The target is a DUF4164 family protein from Pseudomonadota, and the binder is an antibody Fv with a heavy chain (HC) and a light chain (LC), each numbered sequentially from its first residue.

Target sequence: MADGNDAQRELNEITGALDVLFTLRVEFATWLEEAQSEERKEELDNVFRHVAAMEEEFQRRREAIAKQLAGG

Starting antibody, the first parent sequence: VH: QVQLVQSGAEVKKPGASVKLSCKASGFSFTNLDISWVRQAPGQGLEWMGEIDRDDGTTNYAQKFQGRVTITADTSTSTAYMELSSLRSEDTAVYYCARHLKYRKYYSSDNYQVVILSWGQGTLVTVSS VL: DIQMTQSPSSLSASVGDKVTITCHASQGISDSLAWYQQKPGKAPKPLIYAASYLLSGVPSRFSGGGSGADYTLTISSLQPEDFATYYCQQSYGNPLTFGQGTKVEIK

In silico complex, binder last:
Amino acid sequence: MADGNDAQRELNEITGALDVLFTLRVEFATWLEEAQSEERKEELDNVFRHVAAMEEEFQRRREAIAKQLAGG
Amino acid sequence: QVQLVQSGAEVKKPGASVKLSCKASGFSFTNLDISWVRQAPGQGLEWMGEIDRDDGTTNYAQKFQGRVTITADTSTSTAYMELSSLRSEDTAVYYCARHLKYRKYYSSDNYQVVILSWGQGTLVTVSS
Amino acid sequence: DIQMTQSPSSLSASVGDKVTITCHASQGISDSLAWYQQKPGKAPKPLIYAASYLLSGVPSRFSGGGSGADYTLTISSLQPEDFATYYCQQSYGNPLTFGQGTKVEIK
Repeated sequence: MADGNDAQRELNEITGALDVLFTLRVEFATWLEEAQSEERKEELDNVFRHVAAMEEEFQRRREAIAKQLAGG
Repeated sequence: QVQLVQSGAEVKKPGASVKLSCKASGFSFTNLDISWVRQAPGQGLEWMGEIDRDDGTTNYAQKFQGRVTITADTSTSTAYMELSSLRSEDTAVYYCARHLKYRKYYSSDNYQVVILSWGQGTLVTVSS
Repeated sequence: DIQMTQSPSSLSASVGDKVTITCHASQGISDSLAWYQQKPGKAPKPLIYAASYLLSGVPSRFSGGGSGADYTLTISSLQPEDFATYYCQQSYGNPLTFGQGTKVEIK
């Protein structure tokens, strides 16, 4: 990117977002374990999958920025 | 409710092998991995290894490398653990468990792991 | 392997007491730590992950703390249903390892 300060700031922000996304994955997985109806299970599973997909996308972005910063 | 249902108790002689099963039911998911953890009578917990159910990548504790094989059949939501060359010290309750894991920092090879739900356990007794 | 050492190995306490269990790792583990409760004849149940994050459904009297190599599980006001053995578990390094357990007995 344009300079290392901007890339480092984005890396920090993505790391924070990934922490939150993992917490959400754990929460929805826990609620899915407790669900009593098929409708409830489907709702929670859908959200869990979306959170997981966002997490994967942010992991790819983190990897790209981290490689840029490490030069390596 | 999500459940991990394990196969029944086994009695084996030293030198034999055992293959245990662990069937997940009550949910549909793609990003949960299966761990195997054992507990000898009156003792603590010992992690044996894990499998990523999506791509089949395995990770074993070095202590069991060469003796343990963990597999999964995603079409039946069933994981398996086979332990060979059994010894009396392998007598234990064997748990399957599903976990979530997350690599918090890109520059490290460590993970946050939480083991969420555990099967009921399978007693394997190894005796002459 | 990363060694996890819990202290004490066992304790007895009265209902209402504050209980603190410690977990020492043989190296820093960067908060890659979970706590589990196991009652006799049952599989373990998760309480805390990432050192301090309480799982949904776990009573708020449970809390986790610490950093680096030294971590704690605290029960702020012990209840009769808290009779169990507690385990810490690190995931910083392979293999995942557990502490030897702390048995909590209610007087």

The binding labels here rest on interface scores from predicted structures, so both the structures and the outcomes are computed, not measured.

### HC Y105→D

The mutation Y105→D in CDR-H3 was predicted to be beneficial, and it was carried into the parent sequence. Y105 had only grazed target R62, and D105 made no lasting contact with the target at all. Nearby in the same loop, Y102 lost its hydrogen bond to the backbone of target D19. The modelled contacts therefore don't explain the gain. They do suggest that a tyrosine at 105 was contributing little to the interface.

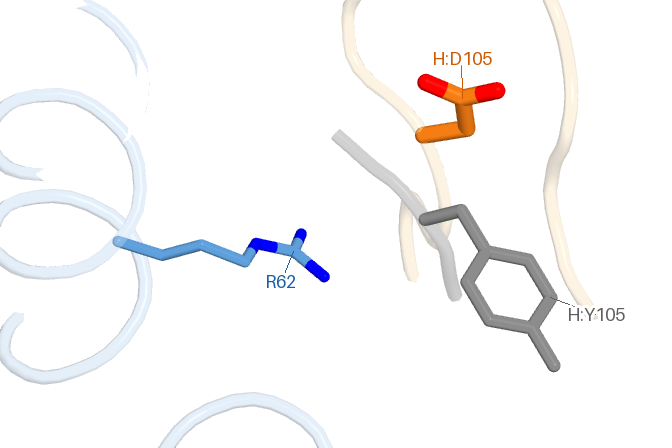
HC Y105→D beside target R62, with the old side chain in gray, the new one in orange and the target's residues in blue. Here and below, any dashes link polar atoms that lie close in one sampled model; the text goes by what most predictions agree on, which may be fewer bonds.

### HC L116→I

The L116→I mutant, near the end of CDR-H3, came out neutral in the predictions, and the parent sequence stayed as it was. L116 had made light contact with target A29, T30 and E33. I116 kept A29 and E33 but not T30, while Y102 regained its hydrogen bond to the backbone of target D19. Leucine and isoleucine are both greasy and equal in size, which probably accounts for the small effect.

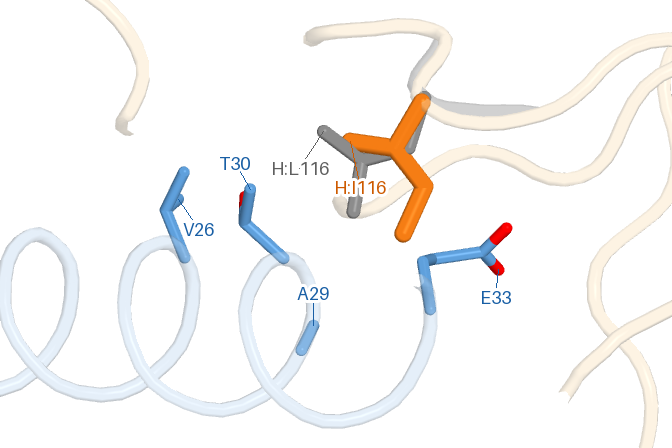
HC L116→I near target V26, A29, T30 and E33.

### HC L100→F with HC Q112→K

This mutant combined two CDR-H3 mutations, L100→F and Q112→K, and its predicted binding was weaker, so neither was kept. L100 sat against target F22, V26 and F48. F100 held all three and added R25 and A29, so more contact did not mean a better modelled interface. K112 kept only a slight touch on target F22, where Q112 had rested firmly. The two mutations came together, so the loss can't be assigned to either one.

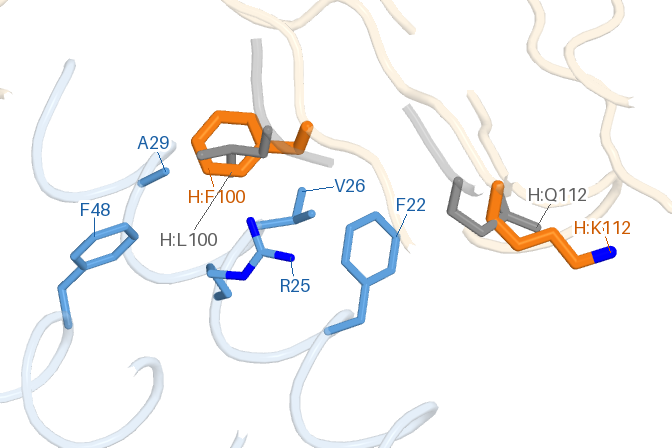
HC L100→F and HC Q112→K around target F22, R25, V26, A29 and F48.

### HC G26→Y

Computed binding hardly moved when G26 in CDR-H1 became tyrosine, and the parent sequence was retained. G26 had brushed target K41. Y26 still did, and it reached target L32 too, but both contacts were slight. Elsewhere, V2 in the HC framework lost its contact with target E33. A large aromatic side chain added little here, probably because it found no close partner on the target.

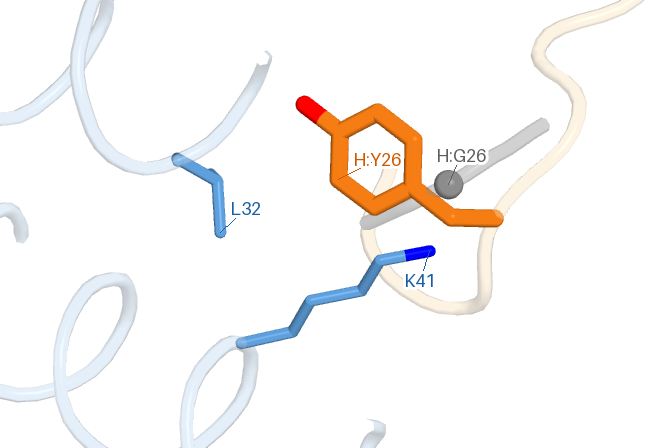
HC G26→Y beside target L32 and K41.

### HC V114→F

With V114→F in CDR-H3, the modelled interface deteriorated, and valine stayed in the parent sequence. Both V114 and F114 leaned on target V26, so the list of contacts looked the same before and after. What changed was size: phenylalanine is much bulkier than valine, and the likely reading is that the space beside V26 suits a smaller side chain.

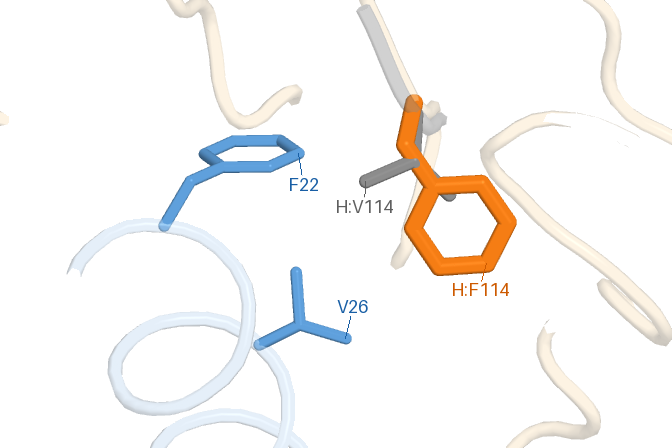
HC V114→F near target F22 and V26.

### HC G26→S with HC Y102→S

The double mutant G26→S, Y102→S gave stronger predicted binding, and both mutations joined the parent sequence. S26 made no stable contact with the target, so it lost only the faint touch on K41. The change at 102, in CDR-H3, was larger. Y102 had covered target L18, D19 and F22 and hydrogen-bonded to D19, whereas S102 kept only F22. V114 also lost its contact with target V26. The model favored the mutant despite these losses, and the contacts don't show why. Nor can the gain be credited to one serine over the other.

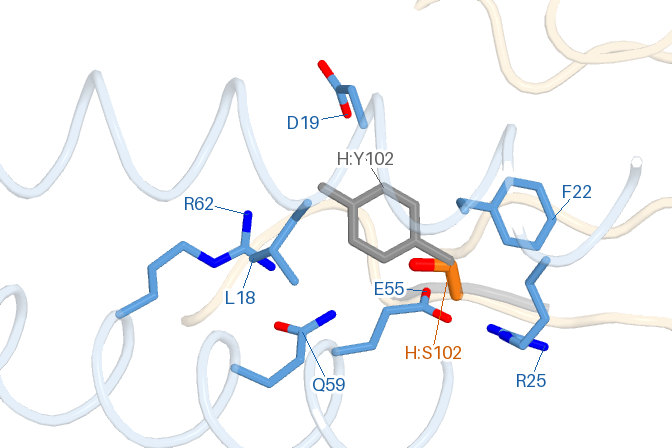
HC Y102→S near target L18, D19, F22, R25, E55, Q59 and R62.

### HC L32→Y with HC S107→Y

Two tyrosines were introduced here, L32→Y in CDR-H1 and S107→Y in CDR-H3, and together they were predicted to be neutral. The parent sequence kept L32 and S107. Neither of those had a steady partner on the target. Y32 settled against target A29, while Y107 touched A66 and hydrogen-bonded to its backbone. These new contacts brought no computed benefit, and the model gives no clear reason.

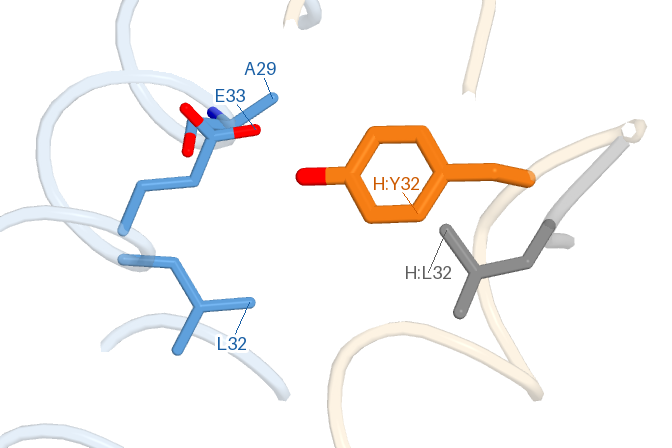
HC L32→Y near target A29, L32 and E33.

### HC L32→Y

On its own, L32→Y left predicted binding about level with the parent sequence, and it was not adopted. Y32 lay against target A29 and F48, two contacts that L32 lacked. An aromatic ring beside F48 looks attractive on paper, yet the computed effect was flat, and the contacts alone don't say what offset it.

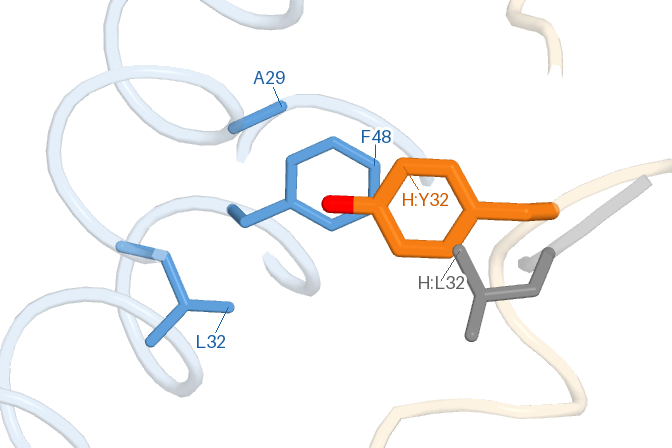
HC L32→Y near target A29, L32 and F48.

### HC S28→T, HC S102→Y and HC L116→I

This triple mutant carried S28→T in CDR-H1 plus S102→Y and L116→I in CDR-H3, and computed binding neither rose nor fell appreciably. The parent sequence was unchanged. T28 lost the light touch that S28 had on target D45. Y102 recovered target L18 and D19 alongside F22, including the hydrogen bond to D19. I116 rested on target A29, and LC L55 gained a contact with target V26. Restoring the tyrosine's contacts brought no net gain in this combination, though any one mutation could have masked another.

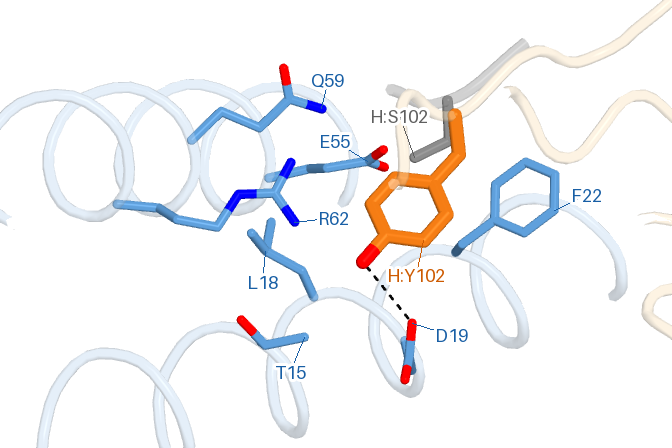
HC S102→Y near target T15, L18, D19, F22, E55, Q59 and R62.

### HC L100→Y

For L100→Y, a single mutation in CDR-H3, the predicted effect was negative, and leucine remained in the parent sequence. L100 had been nestled against target F22, V26 and F48. Y100 kept F48 and picked up A29 but lost F22 and V26. Tyrosine is larger and more polar than leucine, which probably makes it a poorer match for this greasy patch.

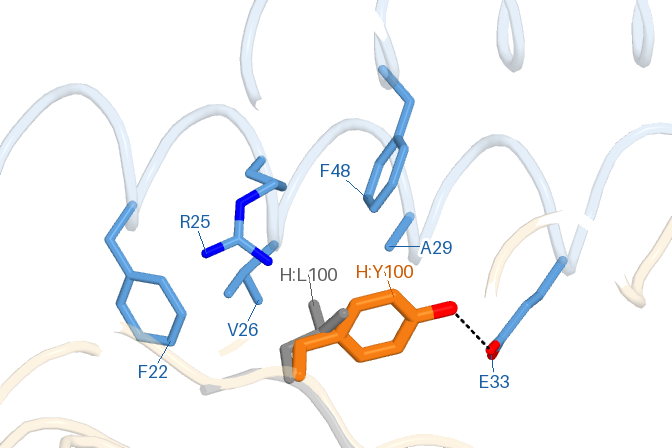
HC L100→Y near target F22, R25, V26, A29, E33 and F48.

### HC S26→G with HC Y106→F

The pair S26→G in CDR-H1 and Y106→F in CDR-H3 was predicted to be neutral, and neither mutation was carried forward. Neither S26 nor G26 had a stable target contact. At 106, both tyrosine and phenylalanine lay against target R62 and A66. F106 lacks only the tyrosine's hydroxyl, and since Y106 made no hydrogen bond to the target in the model, little was probably lost with it.

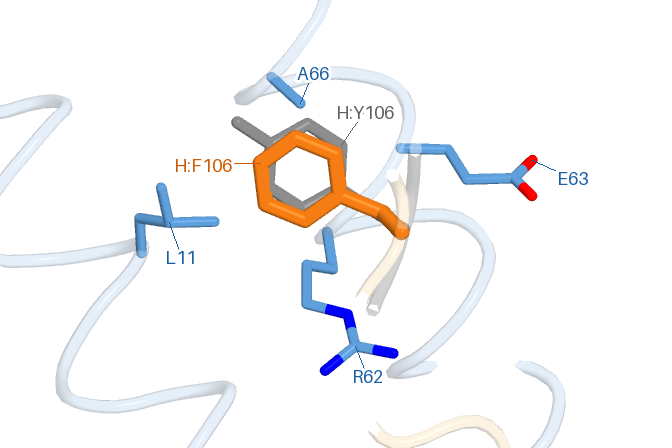
HC Y106→F near target L11, R62, E63 and A66.

### HC S28→R

The S28→R mutant, in CDR-H1, scored about the same as its parent sequence, which was kept. S28 had only skimmed target D45. R28 formed salt bridges with target E38 and E42, as expected when a positive side chain meets an acidic surface. Even so, predicted binding did not improve, and the contacts don't explain why two new salt bridges counted for so little.

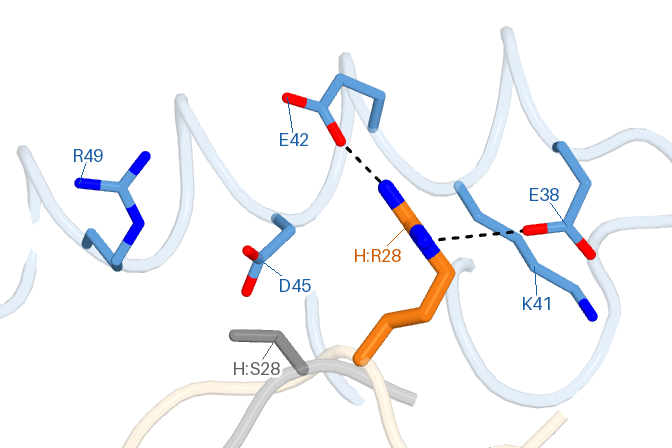
HC S28→R near target E38, K41, E42, D45 and R49.

### HC K104→P, HC Y106→P and HC L116→I

Three CDR-H3 mutations, K104→P, Y106→P and L116→I, arrived together, and the modelled interface improved. All three entered the parent sequence. P104 kept the backbone hydrogen bond to target R62 and added one to Q59. P106 still lay against R62 and A66 and gained E63, while I116 settled on A29. Two residues that had not been mutated also found partners: T30 hydrogen-bonded to target R49, and R103 formed a salt bridge with target E56, although it also came close to the like-charged R25. The R103 salt bridge may be part of the gain, but the three mutations can't be separated.

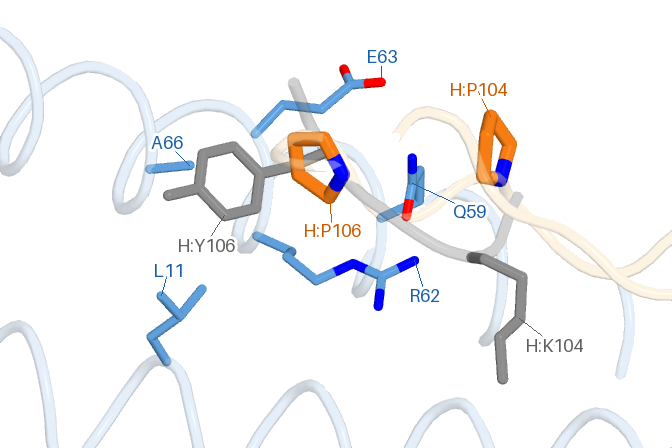
HC K104→P and HC Y106→P near target L11, Q59, R62, E63 and A66.

### HC N31→V, HC S102→Y and HC S107→Y

Predicted binding was weaker for the mutant combining N31→V in CDR-H1 with S102→Y and S107→Y in CDR-H3, so the parent sequence stood. N31 had hydrogen-bonded to target D45 and rested on F48. V31 kept only F48, since its side chain can't hydrogen-bond, though S28 took up a bond to D45. Y102 again reached target L18, D19 and F22, and Y107 touched L11 and A66. R103 swapped its salt bridge from target E56 to E63 and lost its contact with Q59. The fault may lie with any of the three, or with the mix.

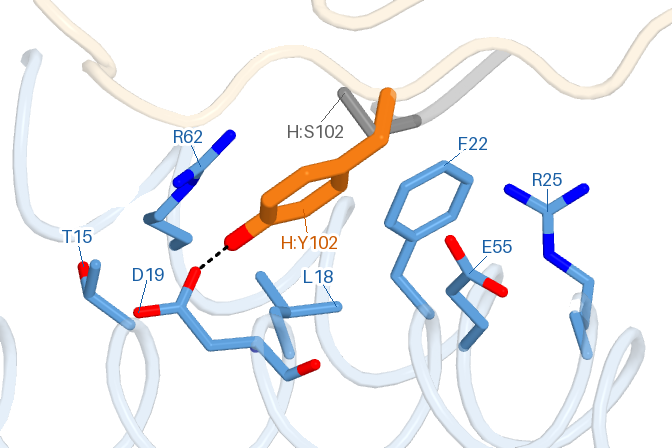
HC S102→Y near target T15, L18, D19, F22, R25, E55 and R62.

### HC S26→D, HC S28→T and HC S102→Y

With S26→D and S28→T in CDR-H1 and S102→Y in CDR-H3, computed binding went down by a wide margin, and nothing was carried forward. Neither D26 nor T28 held a steady target contact, and S28's light touches on target L32 and E33 disappeared. Y102 regained L18 and D19, with hydrogen bonds to D19. Meanwhile T30 lost its bond to target R49, and R103 lost its salt bridge with E56. A negative charge at 26, facing a target surface rich in acids, may have contributed, but the combination doesn't isolate it.

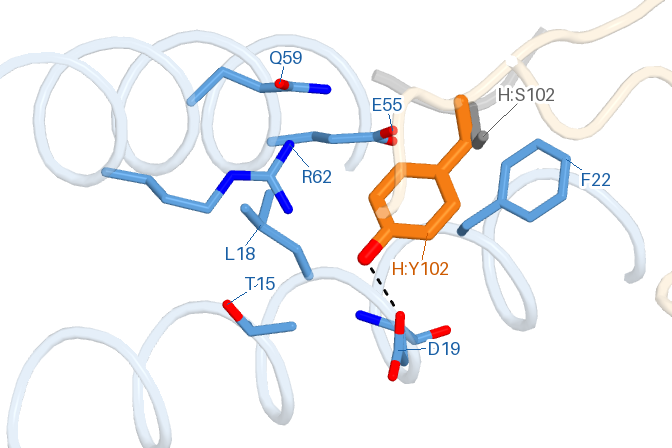
HC S102→Y near target T15, L18, D19, F22, E55, Q59 and R62.

### HC N31→G, HC S102→Y and HC V114→L

The mutant with N31→G in CDR-H1 and S102→Y and V114→L in CDR-H3 was predicted to be strongly deleterious, and the parent sequence was kept. G31 has no side chain to bond target D45, and it only grazed F48. Y102 made its familiar contacts with L18, D19 and F22, and L114 leaned on V26. Further away, T30 lost its hydrogen bond to target R49 and R98 its salt bridge with E33. Those losses fit the large drop, but they can't be traced to a single mutation.

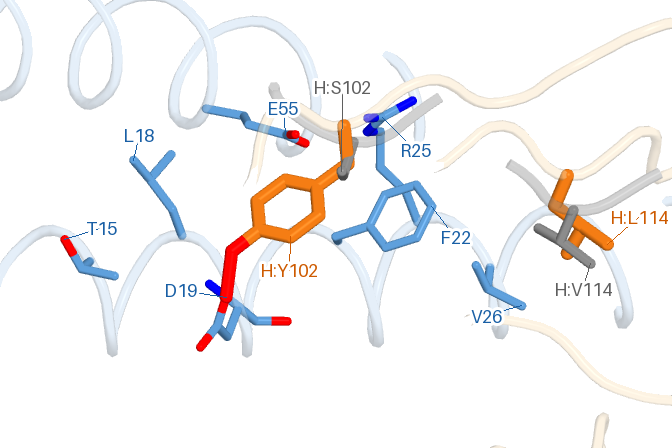
HC S102→Y and HC V114→L near target T15, L18, D19, F22, R25, V26 and E55.

### The final sequence

The best design overall was the triple mutant with P104, P106 and I116, built on the earlier S26, S102 and D105. Its predicted binding was far stronger than that of the starting antibody, and its interface was modelled with moderate confidence.

Final sequence: VH: QVQLVQSGAEVKKPGASVKLSCKASSFSFTNLDISWVRQAPGQGLEWMGEIDRDDGTTNYAQKFQGRVTITADTSTSTAYMELSSLRSEDTAVYYCARHLKSRPDPSSDNYQVVIISWGQGTLVTVSS VL: DIQMTQSPSSLSASVGDKVTITCHASQGISDSLAWYQQKPGKAPKPLIYAASYLLSGVPSRFSGGGSGADYTLTISSLQPEDFATYYCQQSYGNPLTFGQGTKVEIK

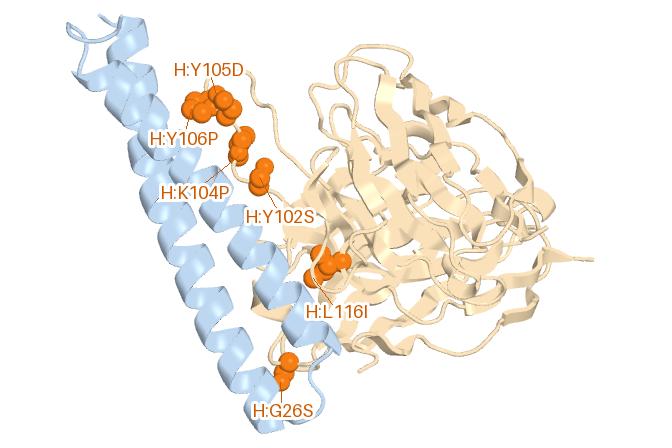
The whole final complex, with the target in pale blue, the binder in pale orange and the side chains that differ from the start as orange spheres.

### What this target wants from a binder

The predictions favor a compact, greasy center in CDR-H3. HC L100 meets target F22, V26 and F48, and tyrosine there was predicted to be worse. Phenylalanine also fared worse, though alongside Q112→K. At HC 114, next to target V26, valine was preferred to phenylalanine, while leucine was tried only within a poor combination. Isoleucine and leucine looked interchangeable at HC 116.

Around that center, polar and charged partners matter. In the final model, HC R98 pairs with target E33, HC R103 with E56, and HC N31 with D45. Replacing N31 with valine or glycine coincided with weaker predicted binding, but always with other mutations present. Adding charge is no guarantee: arginine at HC 28 formed two salt bridges for no predicted gain. Aspartate at HC 26 is best treated with caution near so many target acids, though it was never tested alone.

More contact is not automatically better. At HC 102, serine arrived in an improved pair, and returning to tyrosine never helped in any combination, despite regaining target D19. Tyrosine at HC 32 added contacts without benefit. Aspartate at HC 105 is the clearest single gain, although its contacts don't explain it. The prolines at HC 104 and 106 are favored only as part of their trio.

The light chain was never varied. In the final model, LC Y49, Y53 and L55 cover target F22, T23 and V26, and LC S56 hydrogen-bonds to W31, so these are contacts to preserve until they are tested.